The target is ribosome-binding factor A from a Chloroflexota bacterium.

Target sequence: MTRRTDRIAGLLQREIGRLTTGRLKDPRLSRFVTIAHVKVSADLGHATVAVTVAGTQDDAREALAGLRSASGYIKRELHQRLNLKRTPELHFVRDTAIEEGDRVLSLLDDIKEQG

Starting minibinder: SEERLFKIKYLNLITLYILMNAAPKIKGVSDKQLARMVDVIVKAVVRMAKREGVFSEEFVETLIKRMEEYKGKMSEDLIKLSKKVFKKLLEAAQ

The structures and binding effects here are computed predictions, so experiments could tell a different story.

We begin with F6R, which leaves predicted affinity about the same. Phe6, in the binder's first helix, only brushes target Gln13, Ile35 and Ala36, and arginine finds no steady partner. Little seems to be at stake, and the starting design remains the current lead.

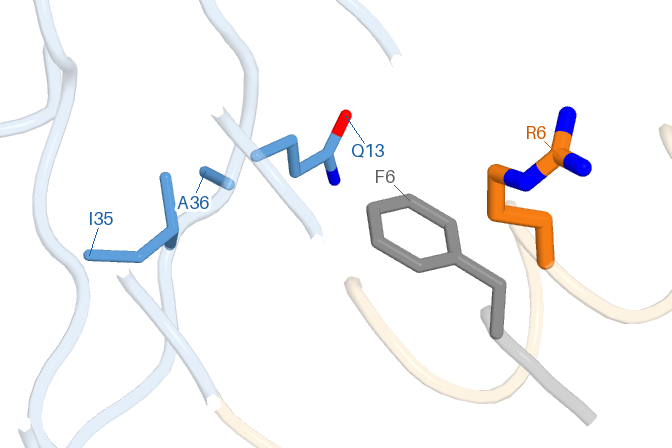
F6R near target Gln13, Ile35 and Ala36, with the old side chain gray, the new one orange and target residues blue. These views use one predicted model apiece and draw its polar contacts as dashes; a bond that most other predictions lack is treated as absent in the text.

For P24K/K73L, the predicted effect is neutral. Binder position 24 trades a glancing contact with target Lys112 for one with Thr56, while position 73, in the third helix, has no lasting contact as either lysine or leucine. Both appear peripheral.

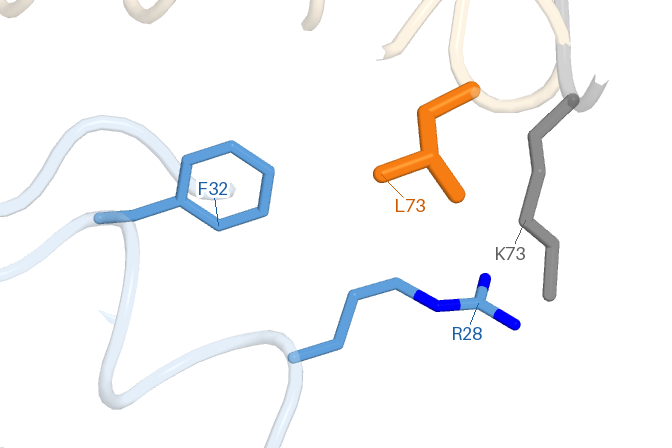
K73L with target Arg28 and Phe32, the old binder overlaid on the new pose.

E69Q is predicted to leave binding essentially unchanged. The binder's Glu69 rests against target Arg31, and uncharged glutamine lets that contact go, which suggests it contributes little.

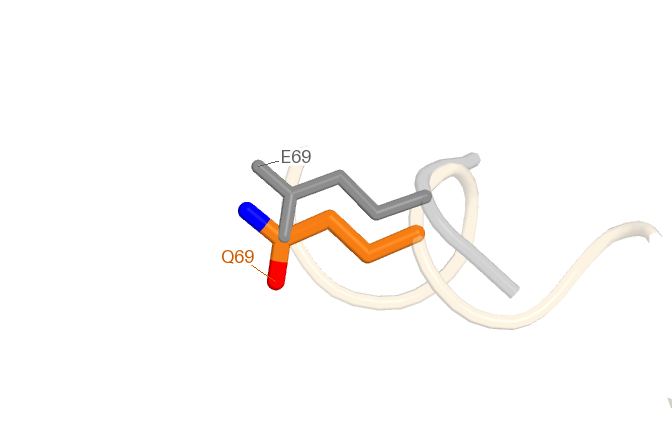
E69Q, with the old binder overlaid on the new pose and no target residue close enough to show.

With I14Y, predicted affinity again holds level. Binder Ile14 packs against target Ile98, whereas the larger tyrosine lies against Ala97 and Glu100. The extra bulk seems to exchange one patch of the target's helix for another.

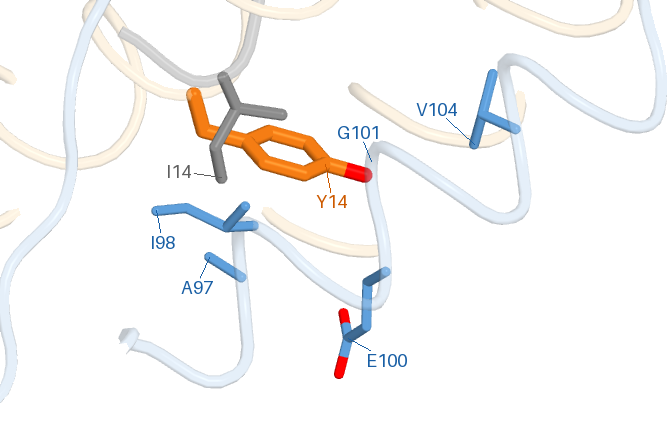
I14Y beside target Ala97, Ile98, Glu100, Gly101 and Val104.

M48F makes no appreciable difference to predicted binding. At this site in the binder's second helix, methionine and phenylalanine both lean on target Glu100, a charged neighbor that probably offers a ring no advantage.

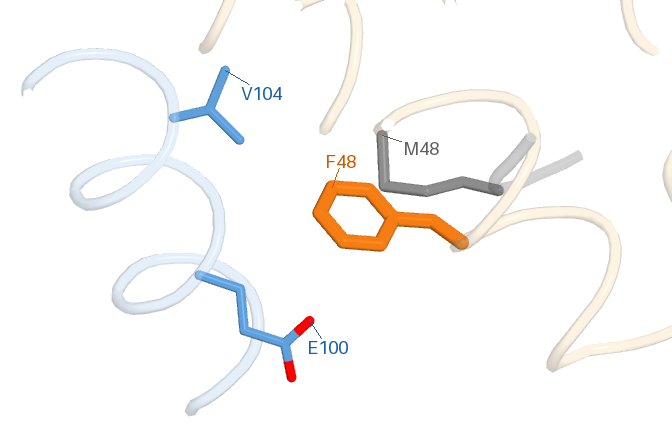
M48F beside target Glu100 and Val104.

Y10R is predicted to strengthen binding. Tyr10, in the binder's first helix, only grazes target Thr52, Asp95, Ala97 and Ile98. Arginine packs against Ala36 and forms a salt bridge with Asp95, so a long, positive side chain plausibly suits this acidic spot better. Binder Glu2 also gains a salt bridge to target Arg14. This variant becomes the current lead.

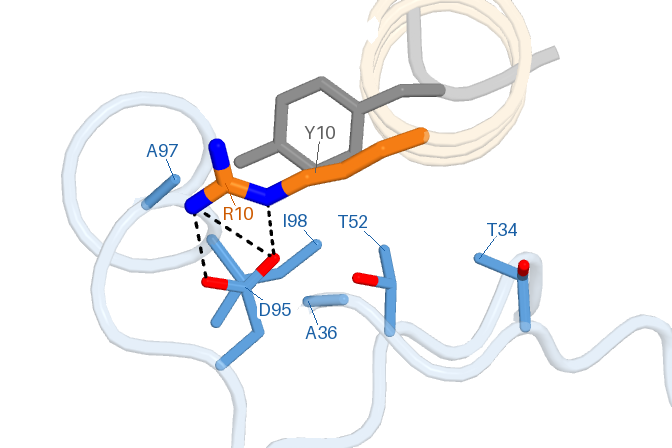
Y10R among target residues including Ala36, Thr52 and Asp95.

On that background, R47K/R51D has a neutral predicted effect. Both arginines in the binder's second helix form salt bridges with target Glu100, and neither replacement keeps a steady contact. Those bridges look dispensable, perhaps because water competes well for exposed charges.

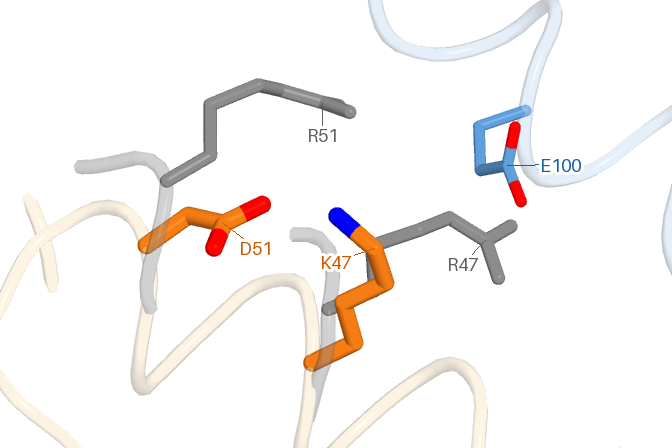
R47K/R51D near target Glu100.

Predicted affinity barely moves with Y70D. Binder Tyr70 packs on target Phe32, while aspartate forms a salt bridge with neighboring Arg31. The charge pair may make up for the lost aromatic packing.

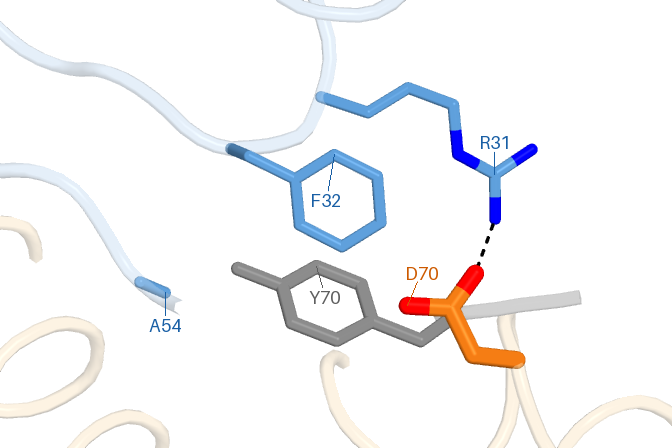
Y70D with target Arg31, Phe32 and Ala54.

M20F/Y70F also leaves predicted binding about where it was. Binder Met20 contacts target Phe32, but its bulkier replacement lies against Gly55 and Thr56. Binder position 70 stays on Phe32 without its hydroxyl. The packing is rearranged, and we keep the current lead.

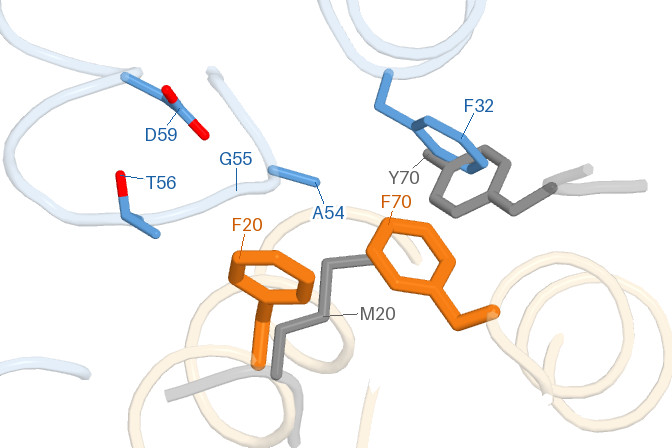
M20F/Y70F near target Phe32, Gly55 and Thr56.

With E69K, predicted affinity increases. In the current lead, binder Glu69 has no steady target contact, and lysine merely skims target Arg31, a like charge. Further away, binder Lys9 gains packing on target Thr34, and binder Arg10 on Thr52, while other contacts fade. These changes do not clearly explain the gain, although the neutral glutamine result on the starting design hints that removing the acid is not enough. We carry E69K forward alongside Y10R.

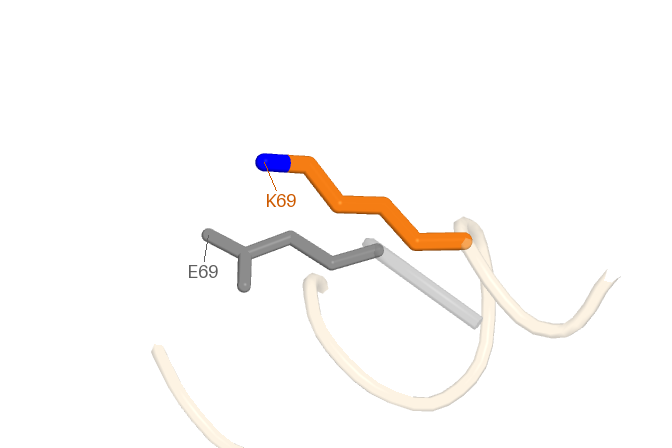
E69K, with no target residue near enough to draw.

The predicted effect of K25E is negative. Lys25, late in the binder's first helix, packs on target Leu105, forms a salt bridge with Asp109 and makes a backbone hydrogen bond to Lys112. Glutamate pairs with Lys112 but puts a negative charge beside Asp109, and the hydrogen bond from binder Lys27 to target Lys112 disappears. Repulsion and lost packing probably outweigh the new bridge, so lysine stays.

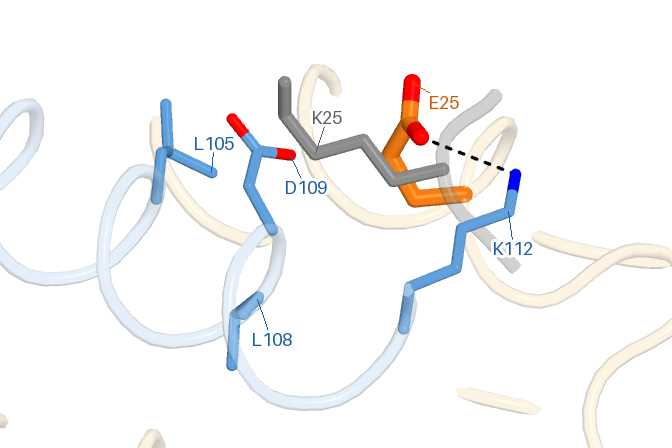
K25E facing target Leu105, Leu108, Asp109 and Lys112.

F6M/L13N produces no clear change in predicted affinity. Binder position 6 shifts from target Ile35 and Ala36 to Gln13. Binder Leu13 packs on target Phe32, Val33, Thr34 and Ala54, whereas asparagine hydrogen-bonds to Thr34 and to the backbone of Phe32 and Thr52. This surface evidently tolerates a polar side chain that finds partners, but the variant is not kept.

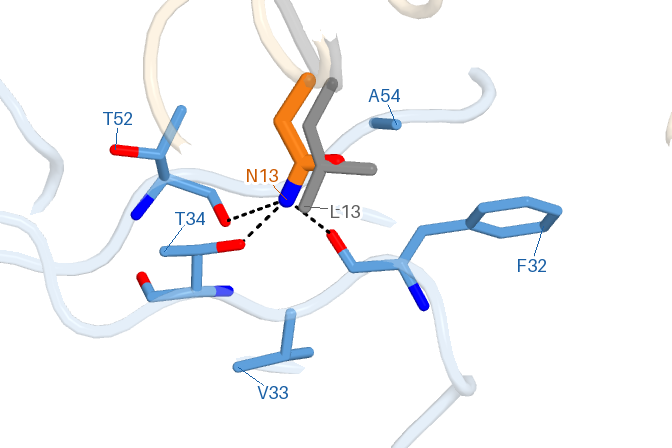
L13N with target Phe32, Val33, Thr34, Thr52 and Ala54.

M37G/K71Q is predicted to weaken binding. Met37, in the binder's second helix, nestles against target Leu108, Ile111 and Lys112, and glycine hardly reaches that surface. Binder position 71 also loses its contact with target Arg31. Glycine removes hydrophobic packing and tends to destabilize helices, making it the likelier cause, though neither substitution is tested alone. Both are dropped.

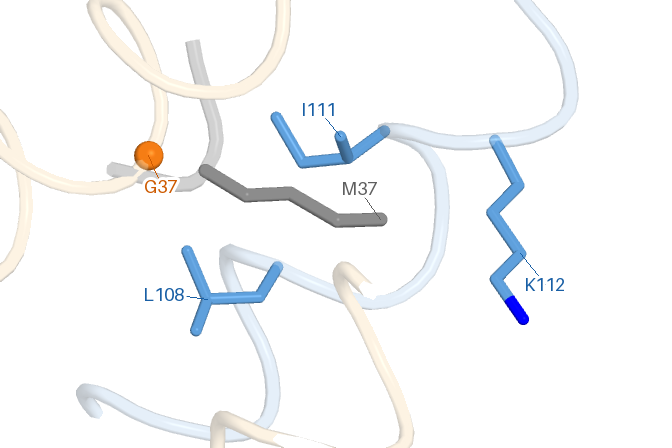
M37G opposite target Leu108, Ile111 and Lys112.

With K9L, predicted affinity decreases sharply. Binder Lys9 packs against target Thr34 in the current lead, but the leucine variant cannot be placed reliably on the target, so we have no new contacts to read. Earlier designs manage without that Thr34 contact, which leaves the size of the drop unexplained. We retain lysine.

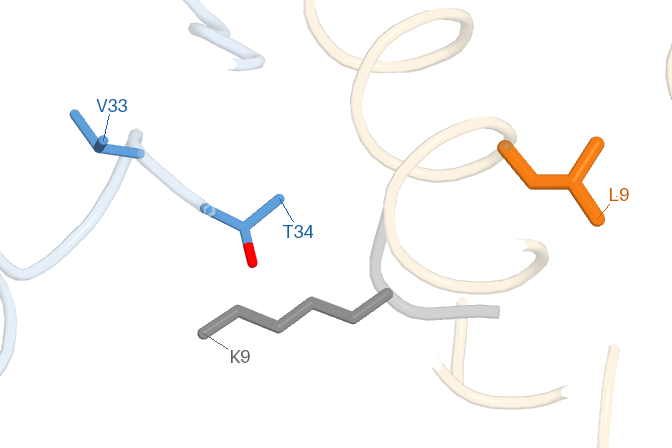
K9L near target Val33 and Thr34, the variant overlaid on the earlier design's pose.

For L13T/I14L, the predicted effect is positive. Binder Thr13 gives up leucine's contacts with target Phe32 and Val33, hydrogen-bonds to Thr34, and packs on Thr52, Val53 and Ala54. Binder Leu14 keeps target Ala97 and Ile98 but releases Thr52, and binder Met20 settles onto target Phe32 and Ala54.

Threonine's hydroxyl and methyl may suit this partly polar strand surface. Asparagine also bonded to Thr34 in a variant with no gain, however, so that bond alone is an unlikely explanation, and we cannot divide the credit between the substitutions. Both enter the current lead.

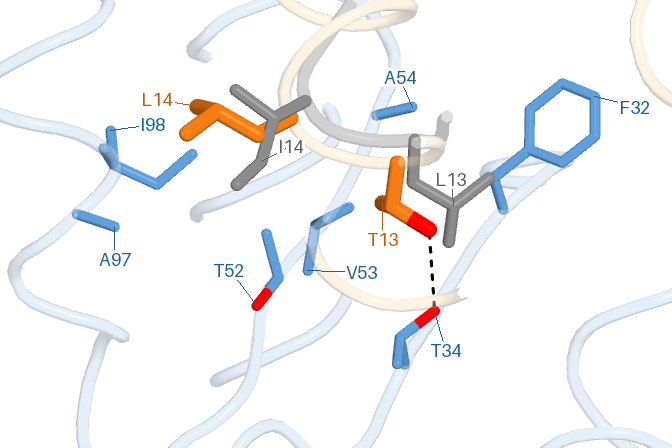
L13T/I14L among target residues including Thr34, Thr52, Ala54, Ala97 and Ile98.

Y17V/R66F is predicted to weaken binding greatly. Binder Tyr17 hydrogen-bonds to target Gln57 and Asp102 and packs on Ile98 and Leu105, while binder Arg66 only brushes target Phe32 and Thr34. The variant yields no trustworthy binding arrangement. Valine has neither tyrosine's reach nor its hydroxyl, making it the natural suspect, but the phenylalanine could contribute too. Neither is kept.

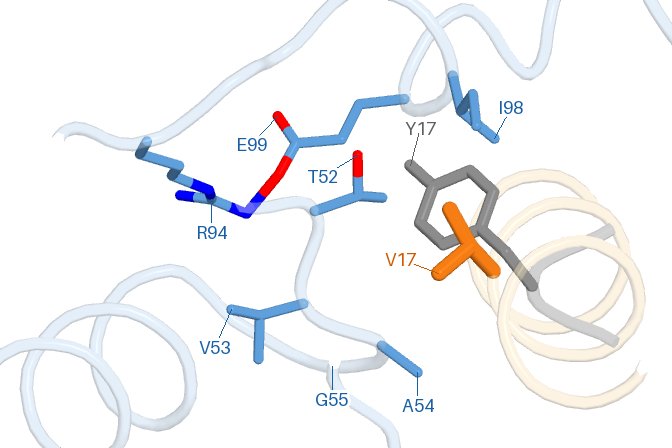
Y17V near target Ala54, Gly55, Arg94 and Ile98.

The best design overall is therefore Y10R/L13T/I14L/E69K. Its predicted affinity is far higher than that of the start, and its interface is modelled with confidence.

Final sequence: SEERLFKIKRLNTLTLYILMNAAPKIKGVSDKQLARMVDVIVKAVVRMAKREGVFSEEFVETLIKRMEKYKGKMSEDLIKLSKKVFKKLLEAAQ

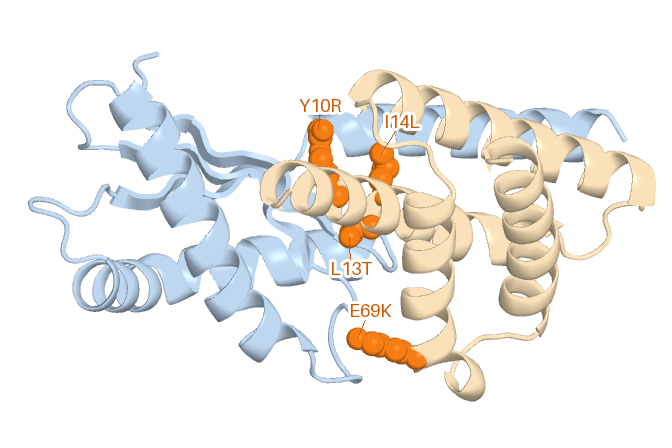
The final complex, with the target pale blue, the binder pale orange and the substituted side chains as orange spheres.

So what does this target want? Along the binder's first helix, the predictions favor arginine at position 10 for target Asp95, and lysine at 25 for Asp109. They favor a small polar threonine at 13 against the strands around target Thr34 and Thr52, together with leucine at 14 against Ala97 and Ile98. They also support keeping tyrosine at 17, where it combines packing with hydrogen bonds.

In the binder's second helix, the modelled interface rests on hydrophobic Met37, Val40 and Ile41, which cover the target patch of Leu107, Leu108 and Ile111, although only position 37 is probed. Lysines at binder positions 9 and 69 are favored for reasons the contacts leave unclear. Binder positions 6, 24, 48, 70 and 73 tolerate the changes tried, as do the arginines facing target Glu100.

The predictions argue against an acid beside target Asp109, against leucine at binder position 9 and, with the caution that paired substitutions require, against shrinking binder Tyr17 or Met37.